Client: My target is a KaiC-like domain-containing protein from Thermococcaceae, possibly just one domain of it: MEMRKEMLFDVMDKTPFGDLVLIEDETSYGSVLVAYALLRYARERGMKIMIDDILDSLFLVKKHLEFFGIREDFSNAIVIKTGGKMDVGNVIRKIPLEPELVIYLSRYESLINEIFSIGEYINIILNPERLFAFVEKPTELYMVINFIQGFLGNKSRKAFYIIDKNIASTLKFNPIPELEGIATTVAYIRGENGKGKVTFGKTPFIELLDREFEISLEKVLQW

The starting nanobody is: QVQLQESGGGLVQPGSSLRLSCAASGFTFSEHFMHWVRQAPGKGPEWVSIILLNGNYFNYATSVKGRFSISRDNPSKTLYLQMNSLRPEDSAVYYCARRPDADDPDYDPLGDNIYRGQGTQVTVSS

The predicted pose of the binder on its target:
């Protein structure tokens, strides 16, 4: 079944503020696909968008869009950088990636609590598996998971976590099972025969369960 | 050293307008969010408004939305609050404010401290 713009945008409209949407990407282009779709959604709805750029993930998204002939500067997105060096979009803060996760999380918490004052926004968290790569023991895993869970229900944002499933599965502590437990929506994107396949493992929209949607990068980029 | 100095307050009648200014020094102004906070006698501090780095994103407390306008001029390191249709309940000392970040000597990632100036008095009365 083809994923249409109107169907996806209707689902995003009905996704409440305070929700956590987990998107598990098994492809080499899922972050590009989803980030661009969410950018198009936010732009069409006149919504603020904030991007958590972890270790230059947004630079990679921008470069991959350029390979497909799309010149997107992300000038309408506010960007928080976690580490990295390549600025994309409207970068409002850079937080060094610290070996001590508690210090990093405290810095991020202080910033994000200040950001909640801008009102409602869409939040894209790019490649959080890069943060989880610094988890060395179980207490740190649950420290990060509990931190993320603490924002669930916060009406300032709709949060979209785009995680590379292949990389996450190789981590010392794979965060996906815990993230699936706290997410209100879980979607999978996998590559097949030059096309993307999207399925939902958990969703408040029962009509999406047990269905498989075909999606192509070329079609999304034309929306 | 972070320094913030508010000005432009005064005694005005209801329905009047005032423009507050805040001169900033001792930090790279264009790299920080700025806030306005006010405090009326016998009350706790009330957040009024926020503006992000280049002025493209801002928001207001519900009590002042539609009447107040925040702006900044990064070359002159100055924050503004345009207050229109003033009401007696707007009477307060107004402070411009900035939160510490990791580069500040006072930074405490678990703390709640804030940089602010001496404030400027706004009194709205008939």
């Amino acid at each position: 079944m083809e994923m249409r713009k109107e169907m996806l945008f209707d689902v995003m409209d009905k996704t409440p503020f305070g929700d956590l949407v987990l998107i598990e990407d098994e492809t080499s282009y899922g972050s590009v696909l989803v980030a661009y779709a969410l950018l198009r959604y936010a732009r069409e709805r006149g919504m603020k968008i904030m991007i958590d750029d972890i270790l230059d993930s947004l630079f990679l998204v921008k470069k991959h869009l350029e390979f497909f002939g799309i010149r997107e500067d992300f000038s309408n997105a506010i960007v928080i950088k976690t580490g990295g060096k390549m600025d994309v979009g409207n970068v409002i803060r850079k937080i060094p990636l610290e070996p001590e996760l508690v210090i990093y999380l405290s810095r991020y918490e202080s910033l994000i609590n200040e950001i909640f004052s801008i009102g409602e926004y869409i939040n894209i968290i790019l490649n959080p598996e890069r943060l989880f790569a610094f988890v060395e023991k179980p207490t740190e895993l649950y420290m990060v998971i509990n931190f993320i869970q603490g924002f669930l229900g916060n009406k300032s944002r709709k949060a979209f976590y785009i995680i590379d499933k292949n990389i996450a599965s190789t981590l010392k502590f794979n965060p996906i099972p815990e993230l699936e437990g706290i997410a209100t929506t879980v979607a999978y994107i996998r590559g097949e025969n030059g096309k993307g396949k999207v399925t939902f493992g958990k969703t408040p929209f029962i009509e999406l369960l047990d269905r498989e949607f075909e999606i192509s990068l070329e079609k999304v980029l034309q929306w | 050293q972070v320094q913030l100095q508010e000005s432009g307050g005064g005694l005005v009648q209801p329905g009047s307008s005032l423009r507050l200014s805040c001169a900033a020094s001792g930090f790279t102004f264009s790299e920080h969010f700025m806030h306005w906070v006010r405090q009326a006698p016998g009350k706790g501090p009330e957040w009024v408004s926020i503006i992000l780095l280049n002025g493209n994103y801002f928001n207001y407390a519900t009590s002042v939305k539609g009447r107040f306008s925040i702006s900044r001029d990064n070359p002159s390191k100055t924050l503004y609050l345009q207050m229109n249709s003033l009401r007696p309940e707007d009477s307060a000392v107004y402070y411009c404010a900035r939160r510490p970040d990791a580069d500040d000597p006072d930074y405490d990632p678990l703390g709640d401290n804030i940089y602010r100036g001496q404030g400027t008095q706004v009194t709205v009365s008939s």

How does it sit?

Consultant: All structures and binding outcomes here are computed, not measured. Numbering runs sequentially along each chain, without an antibody scheme.

In CDR1, Phe33 lies against target Ile92, Leu111, Glu114 and Ile115, while His35 hydrogen-bonds to that glutamate. In CDR2, Leu52 meets target Ile78 and Ile118, and Leu53 meets target Ile92. Tyr57 rests on target Lys48 and Ile78 and hydrogen-bonds to the target's Asn76 backbone. In CDR3, Arg99 touches target Glu114, while Ala102 and Tyr107 touch target Arg107. This design is our template until a variant beats it.

Client: Does the Phe33Arg/Tyr57Glu variant improve binding?

Consultant: No, a large regression is predicted, with no reliable placement on the target. Both aromatic residues become charged, which probably suits the target's isoleucines poorly.

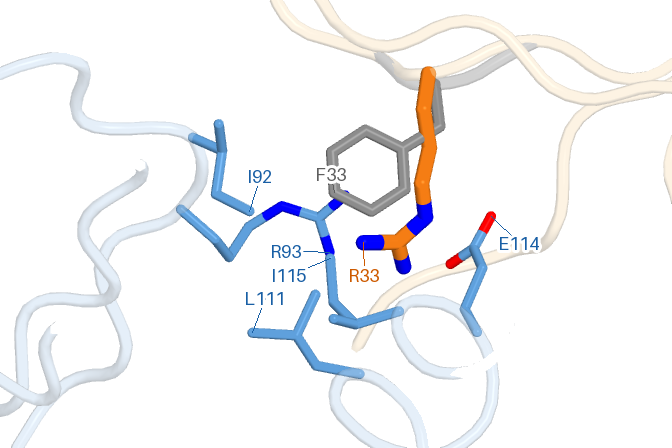
Phe33Arg overlaid on the template's pose, old side chain gray and new orange, with target Ile92, Leu111, Glu114 and Ile115 in blue. In every panel, a dashed line is a polar contact in that particular model; a bond that most other predictions lack is treated as absent in the text.

Client: Does binding get worse or better with Phe33Tyr/Pro109His?

Consultant: Far worse, by prediction, and its position is uncertain. Tyrosine brings a hydroxyl to a largely hydrophobic patch, but replacing the proline, which grazes target Ser106, could also matter.

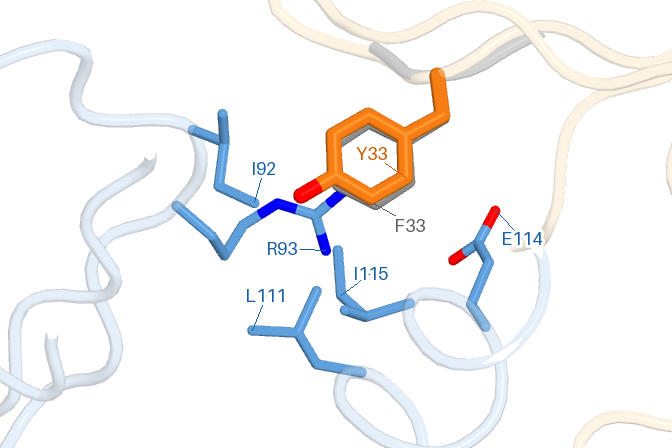
Phe33Tyr overlaid on the template's pose, amid target Ile92, Leu111, Glu114 and Ile115.

Client: Does Leu53Gln/Pro109Tyr help, or is it a liability?

Consultant: It's a predicted liability. The old residues touch target Ile92 and, faintly, Ser106, but without a dependable pose the contacts cannot apportion blame.

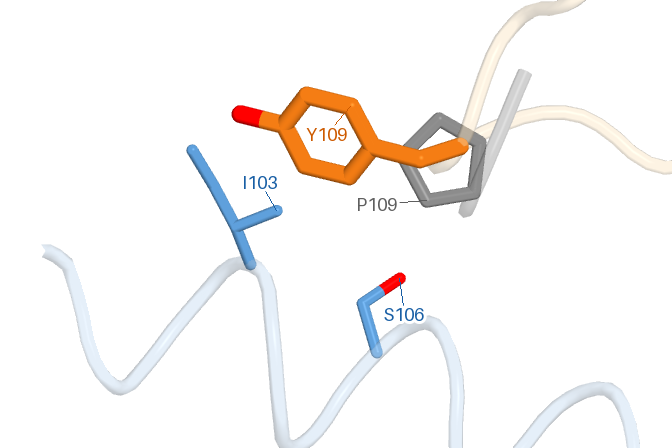
Pro109Tyr with target Ile103 and Ser106.

Client: Is Leu53Tyr/Arg99His an improvement?

Consultant: No, modelled binding falls sharply, and no convincing arrangement emerges. Rings may fit poorly where leucine and arginine meet target Ile92 and Glu114.

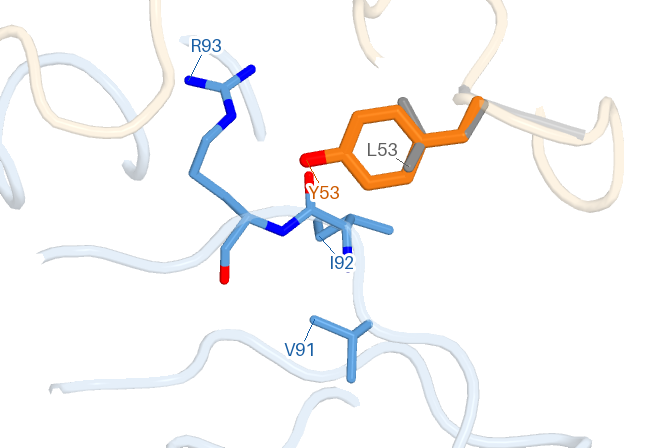
Leu53Tyr overlaid on the template's pose, near target Val91, Ile92 and Arg93.

Client: Is binding worse or better with Phe33Trp/Arg99Leu?

Consultant: Much worse, the predictions say, with no trustworthy pose. Tryptophan may be too bulky for phenylalanine's place, while leucine removes a positive charge beside target Glu114.

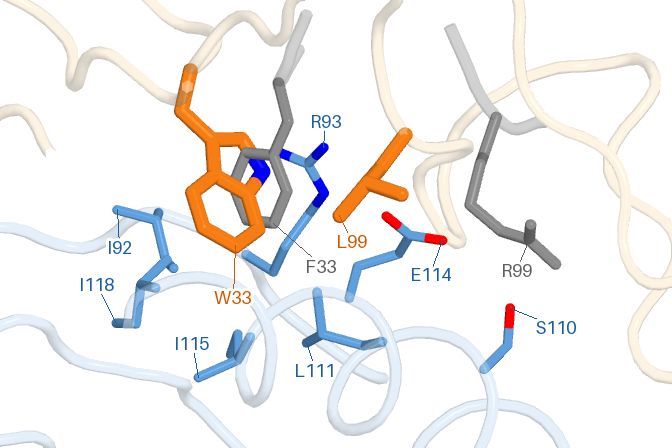
Phe33Trp/Arg99Leu with target Ile92, Ser110, Leu111, Glu114 and Ile115.

Client: Does Leu52Ile/Tyr107His help or hurt?

Consultant: Neither; it's predicted to be neutral, so the template stays. Ile52 keeps target Ile78 but loses Ile118, and His107 leaves target Arg107 and just brushes Ser110. A new hydrogen bond from the binder's Glu31 backbone to target Arg93 may compensate.

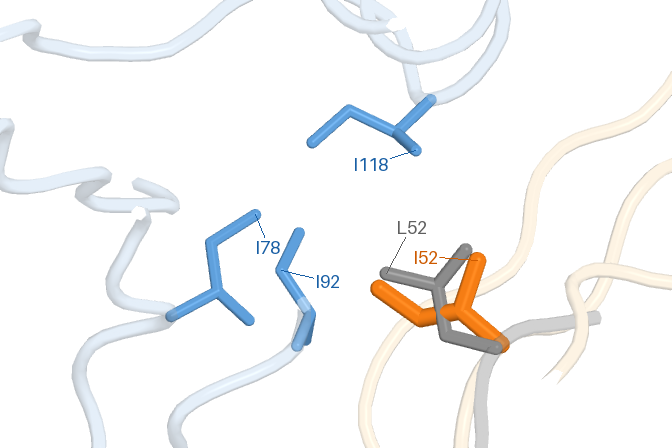
Leu52Ile with target Ile78, Ile92 and Ile118.

Client: Does Tyr57Gln/Pro109Trp represent an improvement?

Consultant: No, a large computed regression, with its placement unresolved. Losing the ring against target Ile78 could be costly, as could the added bulk near target Ser106.

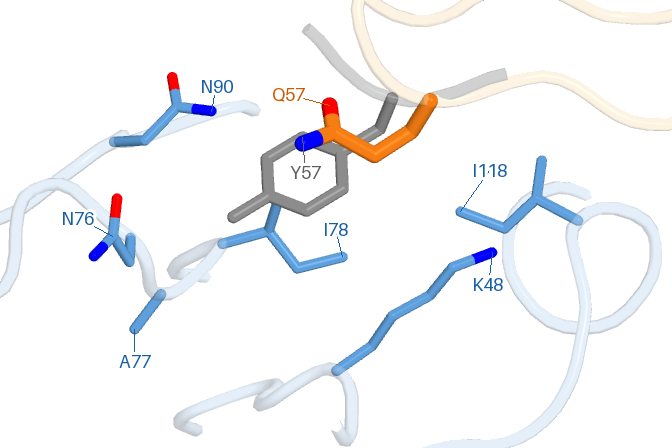
Tyr57Gln with target Lys48, Asn76 and Ile78.

Client: Which way does binding go with Phe33Val/Tyr57Lys?

Consultant: It is expected to be far worse, and no clear pose forms. Valine probably cannot span phenylalanine's patch, and lysine may be repelled by target Lys48.

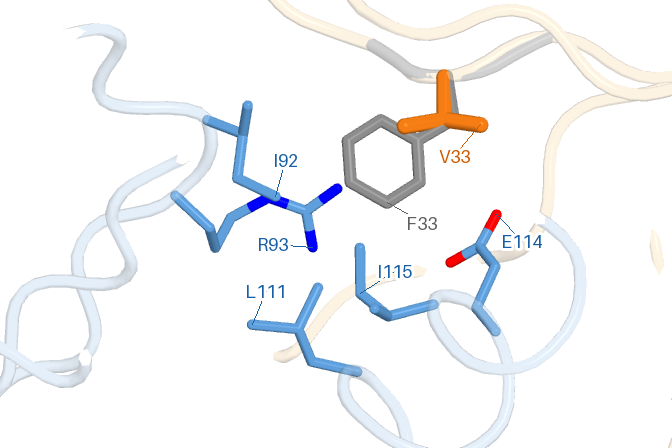
Phe33Val overlaid on the template's pose, facing target Ile92, Leu111, Glu114 and Ile115.

Client: Is Leu53Pro/Ala102Pro an asset or a liability?

Consultant: Neither, as modelled, so it isn't kept. Pro102 meets target Arg107 as alanine does, while Pro53 only skims target Ile92. Binder His35 and Trp47 lose their packing against target Glu114 and Ser117, respectively, at little apparent cost.

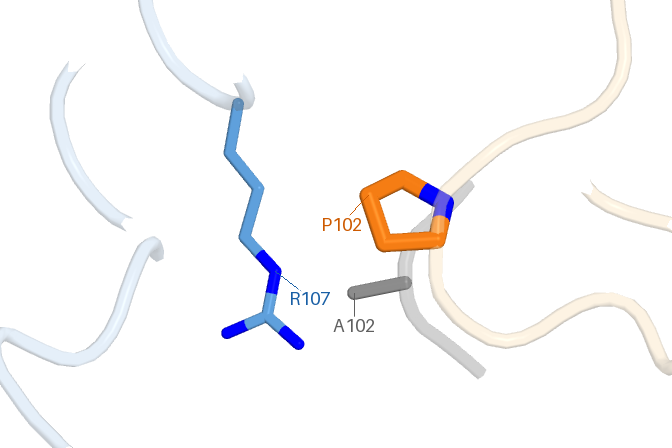
Ala102Pro with target Arg107.

Client: Does Phe33His alone improve binding?

Consultant: No, predicted binding drops steeply, leaving no credible pose. This isolates position 33: a smaller, more polar ring apparently cannot replace phenylalanine against target Ile92, Leu111 and Ile115.

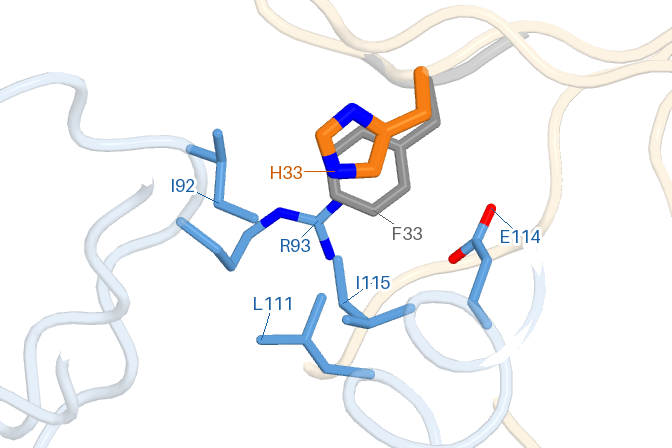
Phe33His overlaid on the template's pose, amid target Ile92, Leu111, Glu114 and Ile115.

Client: Does binding get worse or better with Asn56Leu/Tyr57Phe?

Consultant: Better, by prediction, and this becomes the template. Lacking the hydroxyl, Phe57 gives up the hydrogen bond to target Asn76. It also leaves target Lys48, keeps Ile78, and gains Asn90 and Ile118. Leu56 grazes target Asn90, whereas the asparagine has no consistent partner, and binder Leu52 gains target Ile115. Fuller hydrophobic packing may explain the gain, though neither change is isolated.

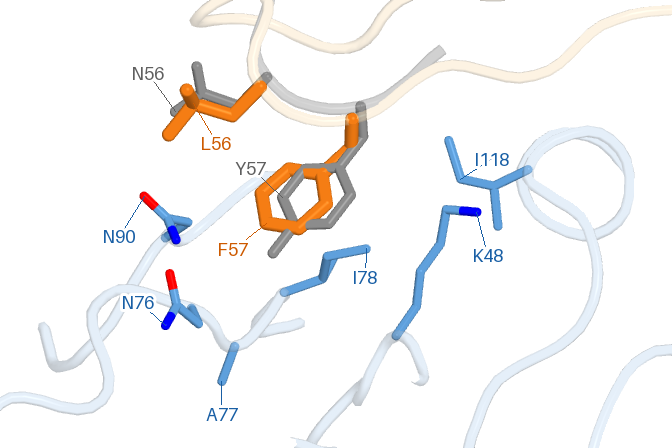
Asn56Leu/Tyr57Phe with target Lys48, Asn76, Ile78, Asn90 and Ile118.

Client: Does Phe58Val/Arg99Ile help, or is it a liability?

Consultant: A liability, as computed. In this template Arg99 hydrogen-bonds to the side chain and backbone of target Ser110; isoleucine keeps only the Glu114 contact. Val58 trades faint contacts with target Lys48 and Ile118 for a backbone hydrogen bond to that lysine. Binder His35, Leu52 and Pro109 also lose some packing, so the cost may be spread out.

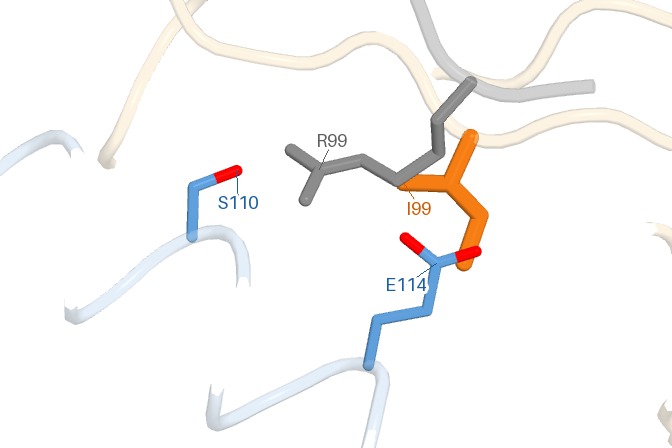
Arg99Ile with target Ser110 and Glu114.

Client: Is Arg99Lys an improvement?

Consultant: No; predicted binding is neither better nor worse, and arginine stays. Lysine still meets target Glu114, though binder His35 stops packing there. The bonds to target Ser110 vanish too, suggesting they matter less than a long, positive side chain near the glutamate.

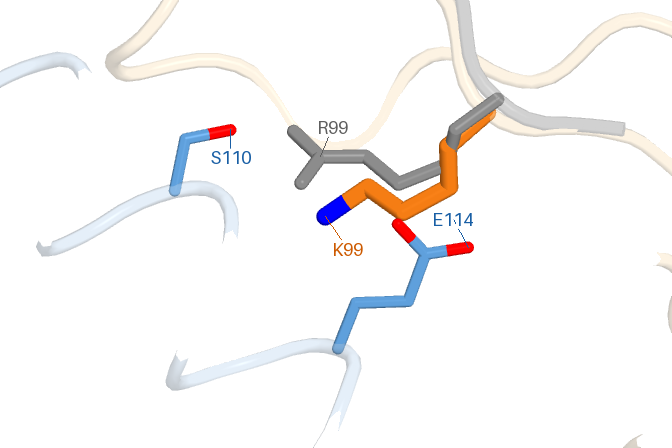
Arg99Lys with target Ser110 and Glu114.

Client: Is binding worse or better with Leu53Gln alone?

Consultant: Better, the predictions say, and it joins the template. Glutamine preserves leucine's contact with target Ile92, and its amide adds a hydrogen bond to that residue's backbone. Binder Tyr107 also gains target Ser110. This points to Pro109Tyr as the problem in the earlier pairing, although the template differs.

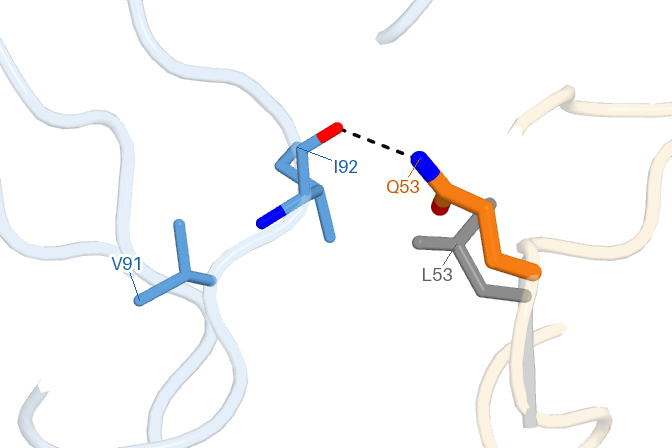
Leu53Gln with target Val91 and Ile92.

Client: Does Arg99Leu/Ala102Ile help or hurt?

Consultant: It hurts modelled binding. The two positions keep their target partners, Glu114 and Arg107, but binder Phe57 trades target Ile118 for Asn76, and binder Tyr107 loses target Ser110. Removing the positive charge beside the glutamate is a plausible cause.

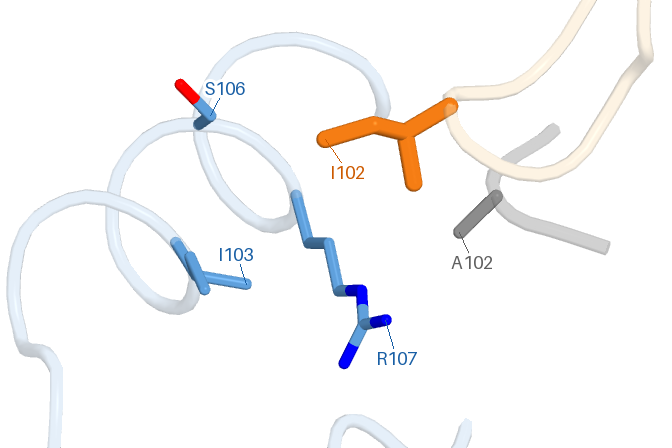
Ala102Ile with target Ile103, Ser106 and Arg107.

Client: Does Pro100Arg/Ala102Ile represent an improvement?

Consultant: Yes, a predicted improvement, and both changes are kept. The larger Ile102 reaches target Ser106 as well as Arg107, which now forms a salt bridge with binder Asp103. Binder Phe57 gains target Asn76, while binder Tyr107 loses target Ser110. Position 100 makes no lasting contact before or after. Removing its proline may let the loop adjust, but neither change can take sole credit.

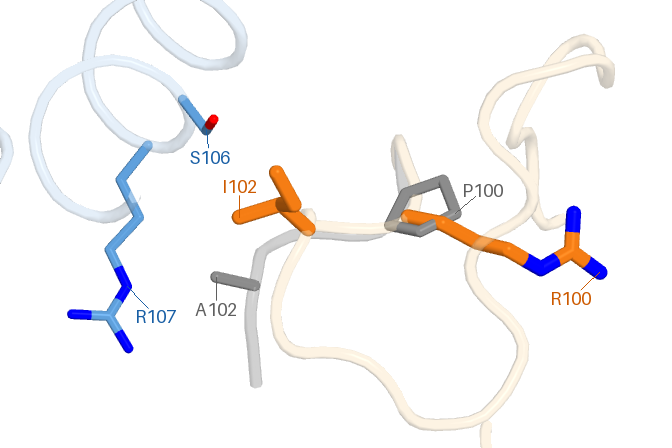
Pro100Arg/Ala102Ile with target Ser106 and Arg107, the old binder overlaid on the new pose.

Client: Which design is best overall?

Consultant: The one carrying Leu53Gln/Asn56Leu/Tyr57Phe/Pro100Arg/Ala102Ile. It is predicted to bind far better than the start, with moderate confidence in its interface.

Its sequence is: QVQLQESGGGLVQPGSSLRLSCAASGFTFSEHFMHWVRQAPGKGPEWVSIILQNGLFFNYATSVKGRFSISRDNPSKTLYLQMNSLRPEDSAVYYCARRRDIDDPDYDPLGDNIYRGQGTQVTVSS

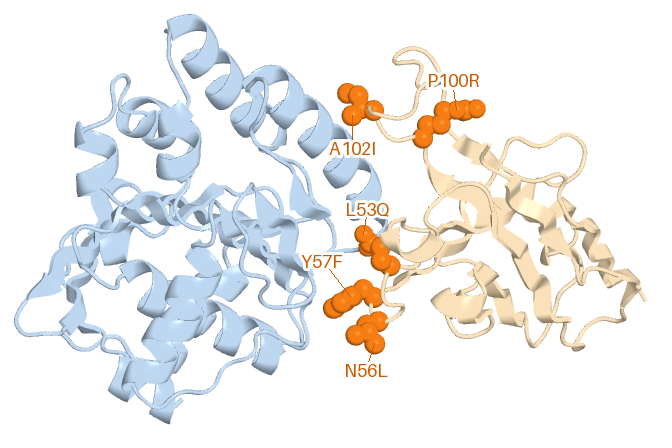
The final complex, target pale blue and binder pale orange, with side chains that differ from the start as orange spheres.

Client: So what does this target want from a binder?

Consultant: The predictions favor a hydrophobic core of binder Phe33, Leu52 and Phe57, the last accompanied by Leu56, covering target Ile78, Ile92, Leu111, Ile115 and Ile118. Around it they favor hydrogen bonds: His35 to target Glu114, Asn54 to target Asn90, and Gln53 and Asn59 to the target backbone at Ile92 and Ser117. In CDR3 they prefer arginine or lysine at 99, beside target Glu114, and Arg100 together with Ile102, with Asp103 meeting target Arg107.

Above all, they discourage replacing Phe33, since every variant that does so fares far worse. Charged residues or glutamine at 57, loss of the positive charge at 99, and bulky rings at 109 also look unfavorable, though that evidence comes only from paired changes.